# Mutating a nanobody against an IS200/IS605 family transposase

The target was an IS200/IS605 family transposase: MRMMKNSHQVYELGYHIIFCTKYRHKVLDGDVAVACRNSIAETCAAYGWGLEEIEVMPDQVHMFVTVSPQTAPAEIARTVKSISAVRIFTQFPKLKGRKFWGSGLWSPSTYFGSVGHISEETVRRYIQTQKERT

The starting nanobody, numbered sequentially along its chain, was: QVQLVESGGGLVQAGGSLRLSCAASGSISSFKQIGWYRQAPGKQREVVATSVGSDTTAYADSVKGRFTISRDNDKNTVDLQMNNLKPEDTADYYCRATRKLSDGSYDIYWGQGTQVTVSS

In silico complex, binder last:
């Protein structure tokens, strides 16, 4: 968590990230959806990104991730999309051959909420805890 | 407000086991995410294990196969079973939980931590 300029305020940055399958193919169901969800969660854990919520729909992924301010949201998206595509195509090779041959799993575009909603009460509690320690 | 209290830390020999427990004052079923984090001296806090939603768990690569996160709804705790401990696992271990509020914002709660020391 990065300290704000006043040194009394510290917060995590939260990003709402949405990305869709190439051509909006509705392939993220059953075992593919499970593999997708697990790949993204494991990637976030490996990189130290706080995956707070994830929803996998047939043609898209919605996730909310908290990170330090030094992490760009595009890096999060690029990394989870790249790793999940490799893992899903490895585990479900017929999917690549039938619906995605010659292309990647994900559309190249990604939607970002610039700063997610970390509650003001969470920030207030953090600041209060810092005062009590000093 | 939600309080998280960790227990189960201590001194253990390398190769040994510990079970950490995080007791919550509110129902653990209300959390979108709950997990274990650790901070070794001089290092940044890092994710150890997370439980997201009802069916997704993830582990840092350094602890996969050795640590297991589980929810105990009867005791209202989230536990971390740590096996085959290594000196590199020495750290303060923190429970962290996230709840989504009715206005769509997220509340984040931290415990005060429990120390784990693994001697060689």
């Amino acid at each position: 968590m990065r300290m704000m300029k006043n040194s009394h305020q510290v917060y995590e940055l939260g990003y709402h990230i949405i990305f869709c399958t190439k051509y909006r193919h509705k392939v993220l169901d059953g075992d593919v959806a499970v593999a997708c969800r697990n790949s993204i969660a494991e990637t976030c854990a490996a990189y130290g990104w706080g995956l707070e919520e994830i929803e996998v729909m047939p043609d898209q992924v919605h996730m909310f991730v908290t990170v330090s301010p030094q992490t760009a949201p595009a890096e999060i998206a690029r990394t989870v999309k790249s790793i999940s595509a490799v893992r899903i195509f490895t585990q479900f090779p017929k999917l690549k051959g039938r619906k995605f041959w010659g292309s990647g799993l994900w559309s190249p575009s990604t939607y970002f909420g610039s700063v997610g909603h970390i509650s003001e009460e969470t920030v207030r509690r953090y600041i209060q805890t810092q005062k009590e320690r000093t | 407000q939600v309080q998280l209290v960790e227990s189960g830390g201590g001194l253990v020999q390398a190769g040994g086991s510990l079970r950490l427990s995080c007791a919550a004052s509110g129902s653990i079923s209300s959390f979108k995410q709950i997990g274990w984090y650790r901070q070794a001296p001089g290092k940044q806090r890092e994710v150890v294990a997370t439980s997201v939603g009802s069916d997704t768990t993830a582990y840092a690569d350094s602890v996969k196969g050795r640590f297991t996160i589980s929810r105990d709804n009867d005791k209202n705790t989230v536990d971390l079973q740590m096996n085959n401990l290594k000196p590199e696992d020495t750290a303060d271990y923190y429970c962290r939980a996230t709840r989504k509020l009715s206005d769509g914002s997220y509340d984040i709660y931290w415990g005060q931590g429990t120390q784990v020391t693994v001697s060689s």

The structures were modeled rather than measured, so every effect on binding is a prediction.

## Round 1: I108Q

I108, in the binder's CDR3, rested against target T122 and hydrogen-bonded through its backbone to target T122 and R125. The predicted effect of glutamine was neutral, and the starting design remained the current lead. The pose shifted, leaving Q108 only grazing target Q9, which suggested that the old contacts were dispensable.

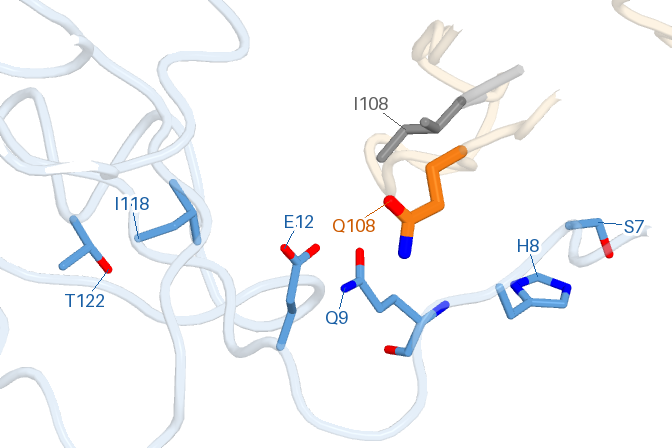
I108Q, with the old side chain gray, the new one orange, and target residues including Q9 and T122 blue. Here and below, any dashes link polar atoms that lie close in one sampled model; the text follows the consensus of the predictions, so the two can differ.

## Round 2: V52Y

In CDR2, V52 lay against target L51 and E53. Tyrosine was computed to be favorable and was carried forward. In a shifted pose, Y52 contacted target A41 and L51 and hydrogen-bonded to the L51 backbone, while binder Q33 gained a hydrogen bond to target E52. Tyrosine probably suited this spot by combining a broad packing surface with a polar group.

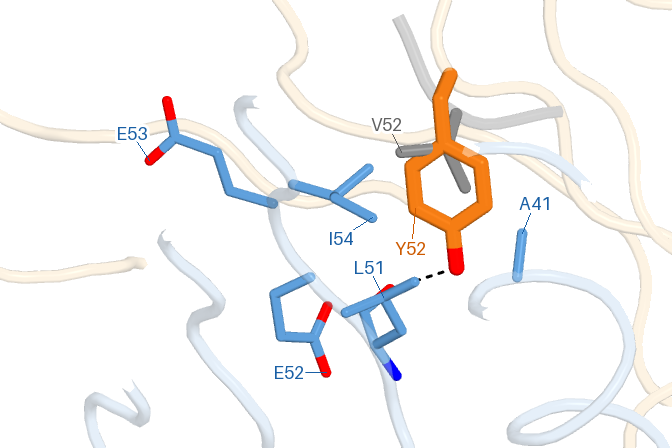
V52Y beside target A41, L51 and E53.

## Round 3: R96L

R96 of CDR3 formed a salt bridge with target E52. The leucine variant badly underperformed the current lead in silico and was dropped. It could not be placed reliably on the target, plausibly because an acidic patch had lost its positive partner.

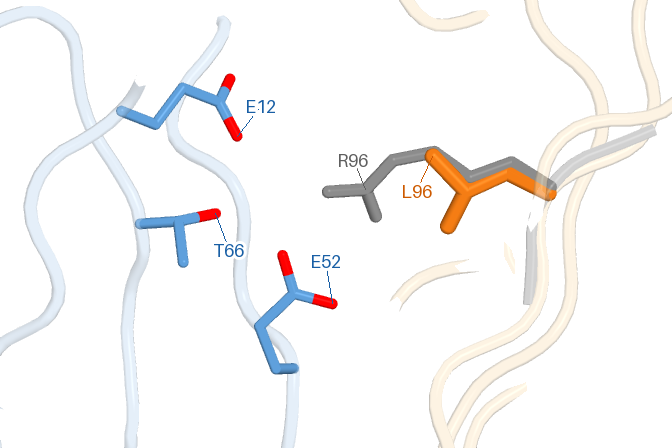
R96L, laid onto the earlier design's pose, with target E12, E52 and T66.

## Round 4: Y52M and S105P

Binder Y52 touched target A41 and L51 and bonded to the latter's backbone, whereas S105 in CDR3 had no consistent partner. The predicted effect of the pair was strongly negative, and neither mutation was kept. No convincing binding mode emerged. Methionine lacks tyrosine's ring and hydroxyl, and proline restricts a loop, but this round alone could not separate those explanations.

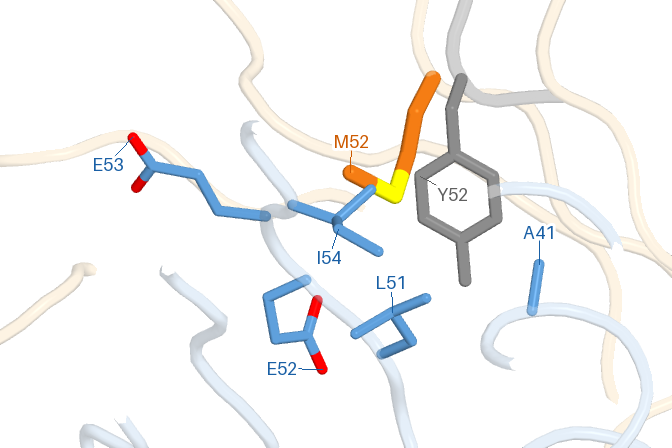
Y52M with target A41, L51 and I54.

## Round 5: Y59F

Y59 in CDR2 only brushed target A45. Removing its hydroxyl was computed to be neutral, so the current lead stood. F59 remained peripheral, near target A45 and A46, suggesting that the hydroxyl mattered little. CDR3 gained contacts with target S119 and R125, to no evident benefit.

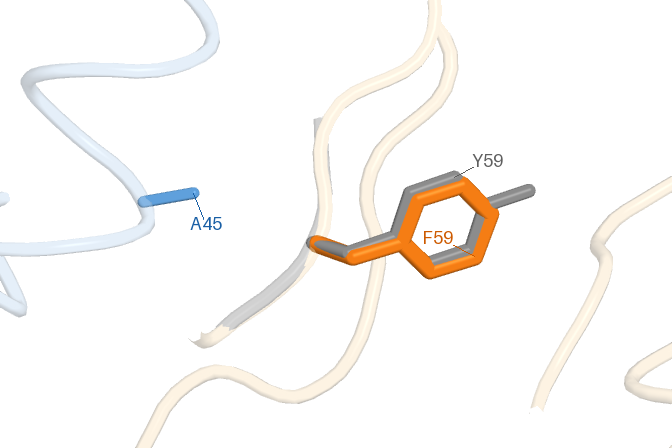
Y59F near target A45, with the old binder laid onto the new pose.

## Round 6: A58G and I108F

A58 in CDR2 sat against A41 on a target helix, while binder I108 now only skimmed target M4 and E52. The double mutant outperformed the current lead in silico and replaced it.

The pose shifted: F108 settled against target M4 and E52, G58 lightly touched target A41, E42 and A45, and binder Q33 lost its hydrogen bond to target E52. The ring may have filled spare room, and glycine may have eased the fit against the helix, but neither mutation was tested alone.

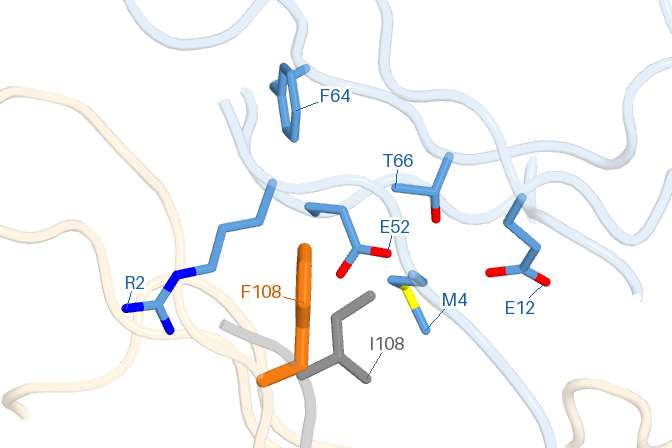
I108F among target M4, E52, F64 and T66.

## Round 7: G58Y

Binder G58 made glancing contact with target A41, E42 and A45. Tyrosine here was computed to be highly unfavorable, and glycine stayed. Y58 leaned on target E42 and A45, and binder Q33 bonded to the target L51 backbone, but framework residues V47 and D61 lost their respective contacts with target A45 and A46. The ring probably propped the nanobody away from the helix.

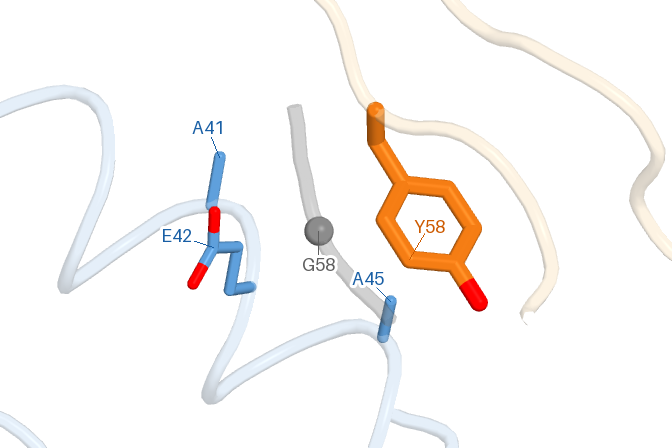
G58Y facing target A41, E42 and A45.

## Round 8: Q33M

Q33 in CDR1 lay against target E52, no longer hydrogen-bonding to it. The predicted effect of methionine was positive, making this variant the current lead. M33 kept that contact, and binder F108 now also reached target T66. A flexible nonpolar chain may have fitted better than an amide with no bonding partner on the target.

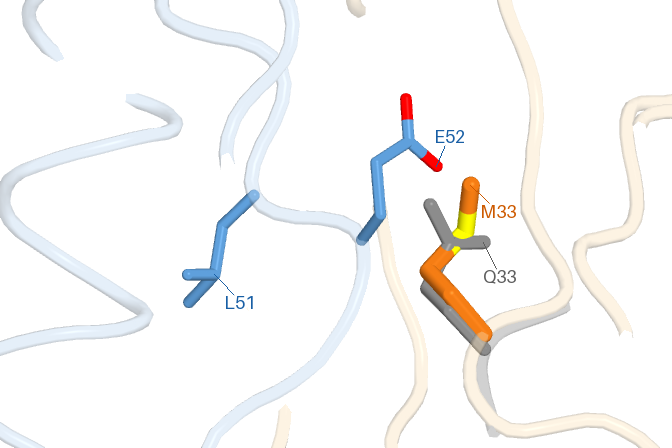
Q33M next to target L51 and E52.

## Round 9: T98R

T98 in CDR3 nestled against target E52 and hydrogen-bonded to it. Arginine underperformed by a wide margin in silico and was discarded. R98 contacted target E52 and F64 and formed a salt bridge with target E53, but the threonine's hydrogen bond was gone, as was the bridge from binder K32 to E53. The new charge seemed to compete for an acid that was already paired.

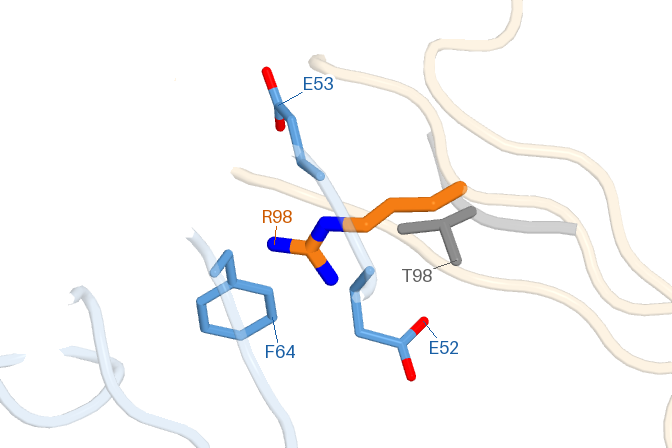
T98R with target E52, E53 and F64.

## Round 10: F108L

Binder F108 covered target M4, E52, F64 and T66. Leucine performed about equally in silico, and phenylalanine was retained. L108 kept the M4 contact and made a main-chain hydrogen bond with target K5, while the backbone of binder W110 bonded to target S7. These bonds may have offset the lost packing.

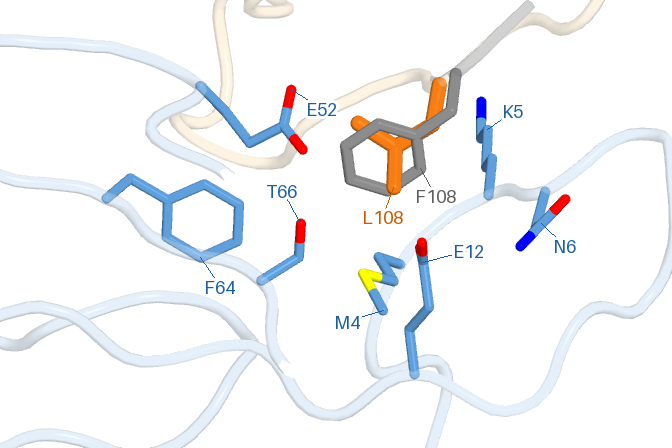
F108L amid target M4, K5, E52, F64 and T66.

## Round 11: K32R and G104L

K32 in CDR1 formed a salt bridge with target E53, and G104 in CDR3 just reached target H117. Together the mutations were computed to be neutral, leaving the current lead in place. R32 preserved the bridge, and L104 spread over target H16, I118, S119 and E120. Binder K100 gained packing against target E53, but binder D103 came near target E120, where repulsion may have canceled any gain.

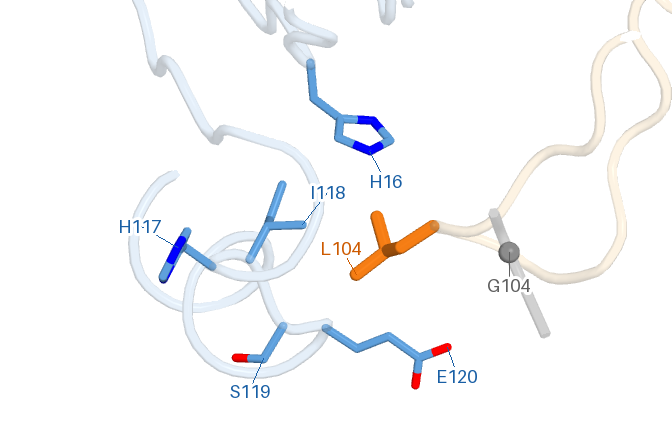
G104L with target H16, I118, S119 and E120.

## Round 12: G58W

Binder G58 still skirted target A41, E42 and A45. With tryptophan, the predicted effect was sharply negative, and the mutation was rejected. W58 pressed on all three residues and the pose moved. Binder Y52 traded target A41 for E53, binder T56 lost its hydrogen bond to target R37, and binder D61 left target A46 and approached the like-charged E42. As with tyrosine, bulk apparently bought local contact at the expense of the surrounding interface.

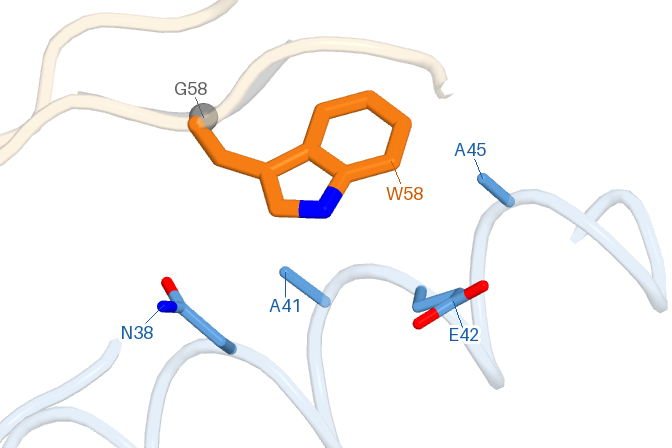
G58W by target A41, E42 and A45, with the old binder laid onto the new pose.

## Round 13: G104L

Binder G104, in marginal contact with target H117, was now mutated alone. The computed outcome was essentially unchanged, and glycine remained. In a shifted pose, L104 met target I118 and S119, while binder D103 again approached target E120. The same trade-off probably applied, which also implied that K32R had made little difference in round 11.

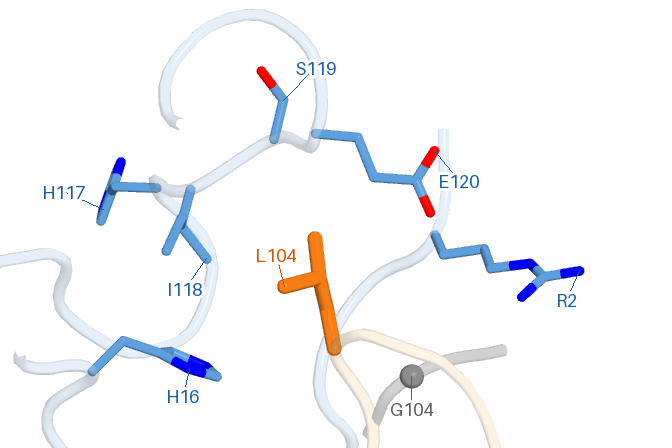
G104L near target H117, I118, S119 and E120.

## Round 14: Y52R and Y59W

Binder Y52 lay across target A41, L51 and I54 and bonded to the L51 backbone, while binder Y59 grazed target E42, A45 and A46. This pair was computed to be very unfavorable and was set aside. The variant had no dependable pose. Losing the Y52 contacts was a plausible cause, although a bulkier residue beside the helix could also have contributed.

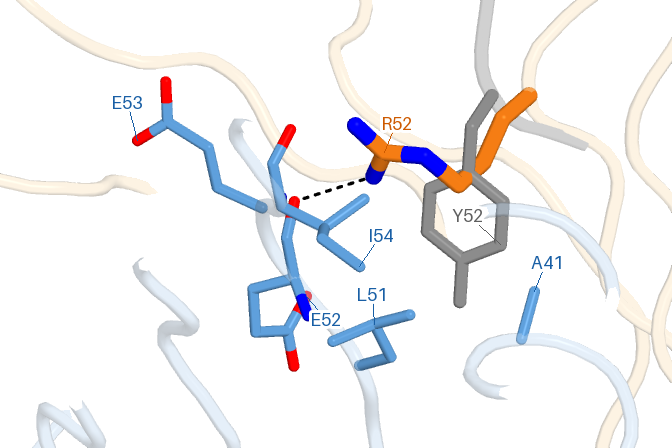
Y52R with target A41, L51 and I54.

## Round 15: T57V

T57 in CDR2 scarcely touched target A41 and E42. Valine roughly matched the current lead in silico and was not adopted. Similar in shape, it made the same faint contacts, so the threonine hydroxyl appeared unimportant.

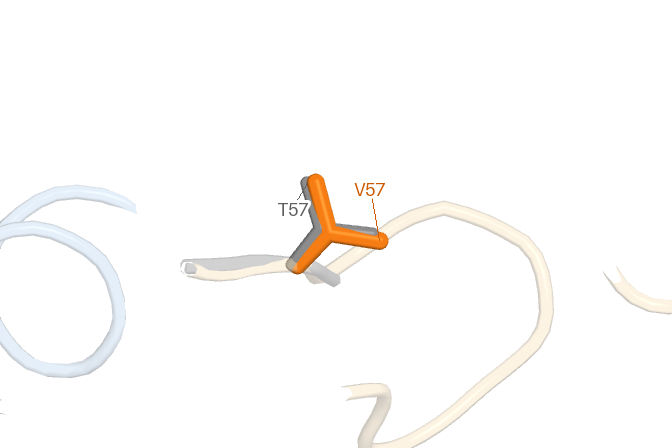
T57V, with no target residue close enough to be drawn.

## Round 16: S105P

Binder S105 had no persistent contact with the target. The predicted effect of proline was negligible, and serine was kept. P105 found no steady partner either, although binder K100 lost its salt bridge to target E53 and binder D103 neared target E120. This tolerance, albeit in a later design, pointed to Y52M as the likelier cause of the loss in round 4.

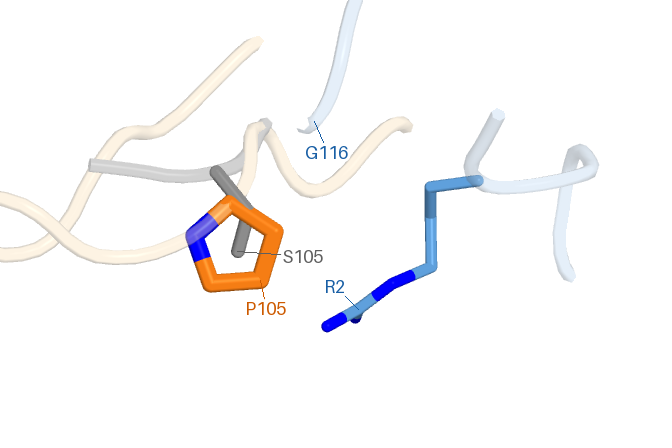
S105P with target R2 and G116.

## The final design and what the target wants

The best design emerged in round 8, carried Q33M, V52Y, A58G and I108F, and far outperformed the start in silico, with a confidently modeled interface.

Its sequence was: QVQLVESGGGLVQAGGSLRLSCAASGSISSFKMIGWYRQAPGKQREVVATSYGSDTTGYADSVKGRFTISRDNDKNTVDLQMNNLKPEDTADYYCRATRKLSDGSYDFYWGQGTQVTVSS

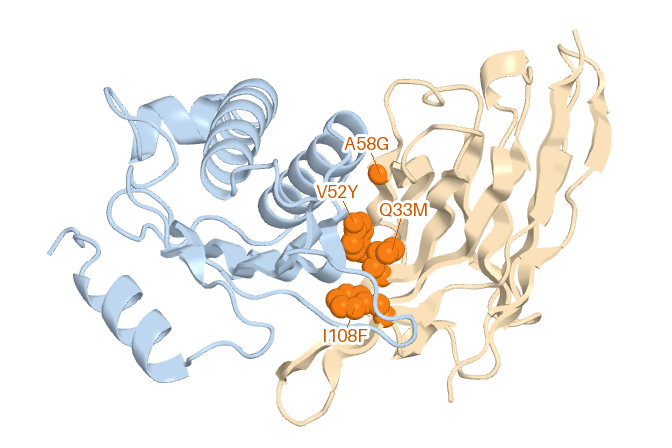
The final complex, with the target pale blue, the binder pale orange, and side chains that differ from the start as orange spheres.

The predictions favored a binder that met the target's acidic residues with well-placed partners: R96 for target E12 and E52, K32 and K100 for target E53, and the small hydrogen-bonding T98 for target E52. Arginine was tolerated at binder position 32, and the K100 bridge appeared dispensable.

Around those charges, they favored nonpolar packing: methionine at binder position 33, phenylalanine or leucine at 108, and tyrosine at 52, which also bonded to the target L51 backbone. Binder Y106 covered target H16, E53 and F64 but was never varied. Along the target helix, a small residue at binder position 58 seemed to let V47, T56 and D61 keep their contacts.

The changes to avoid, by these predictions, were a large aromatic at binder position 58, arginine at 98, loss of the charge at 96 and, probably, replacement of Y52. Extra contact, as at binder position 104, brought no predicted gain by itself, and the variants at 58 and 98 that added contacts while displacing established ones fared far worse.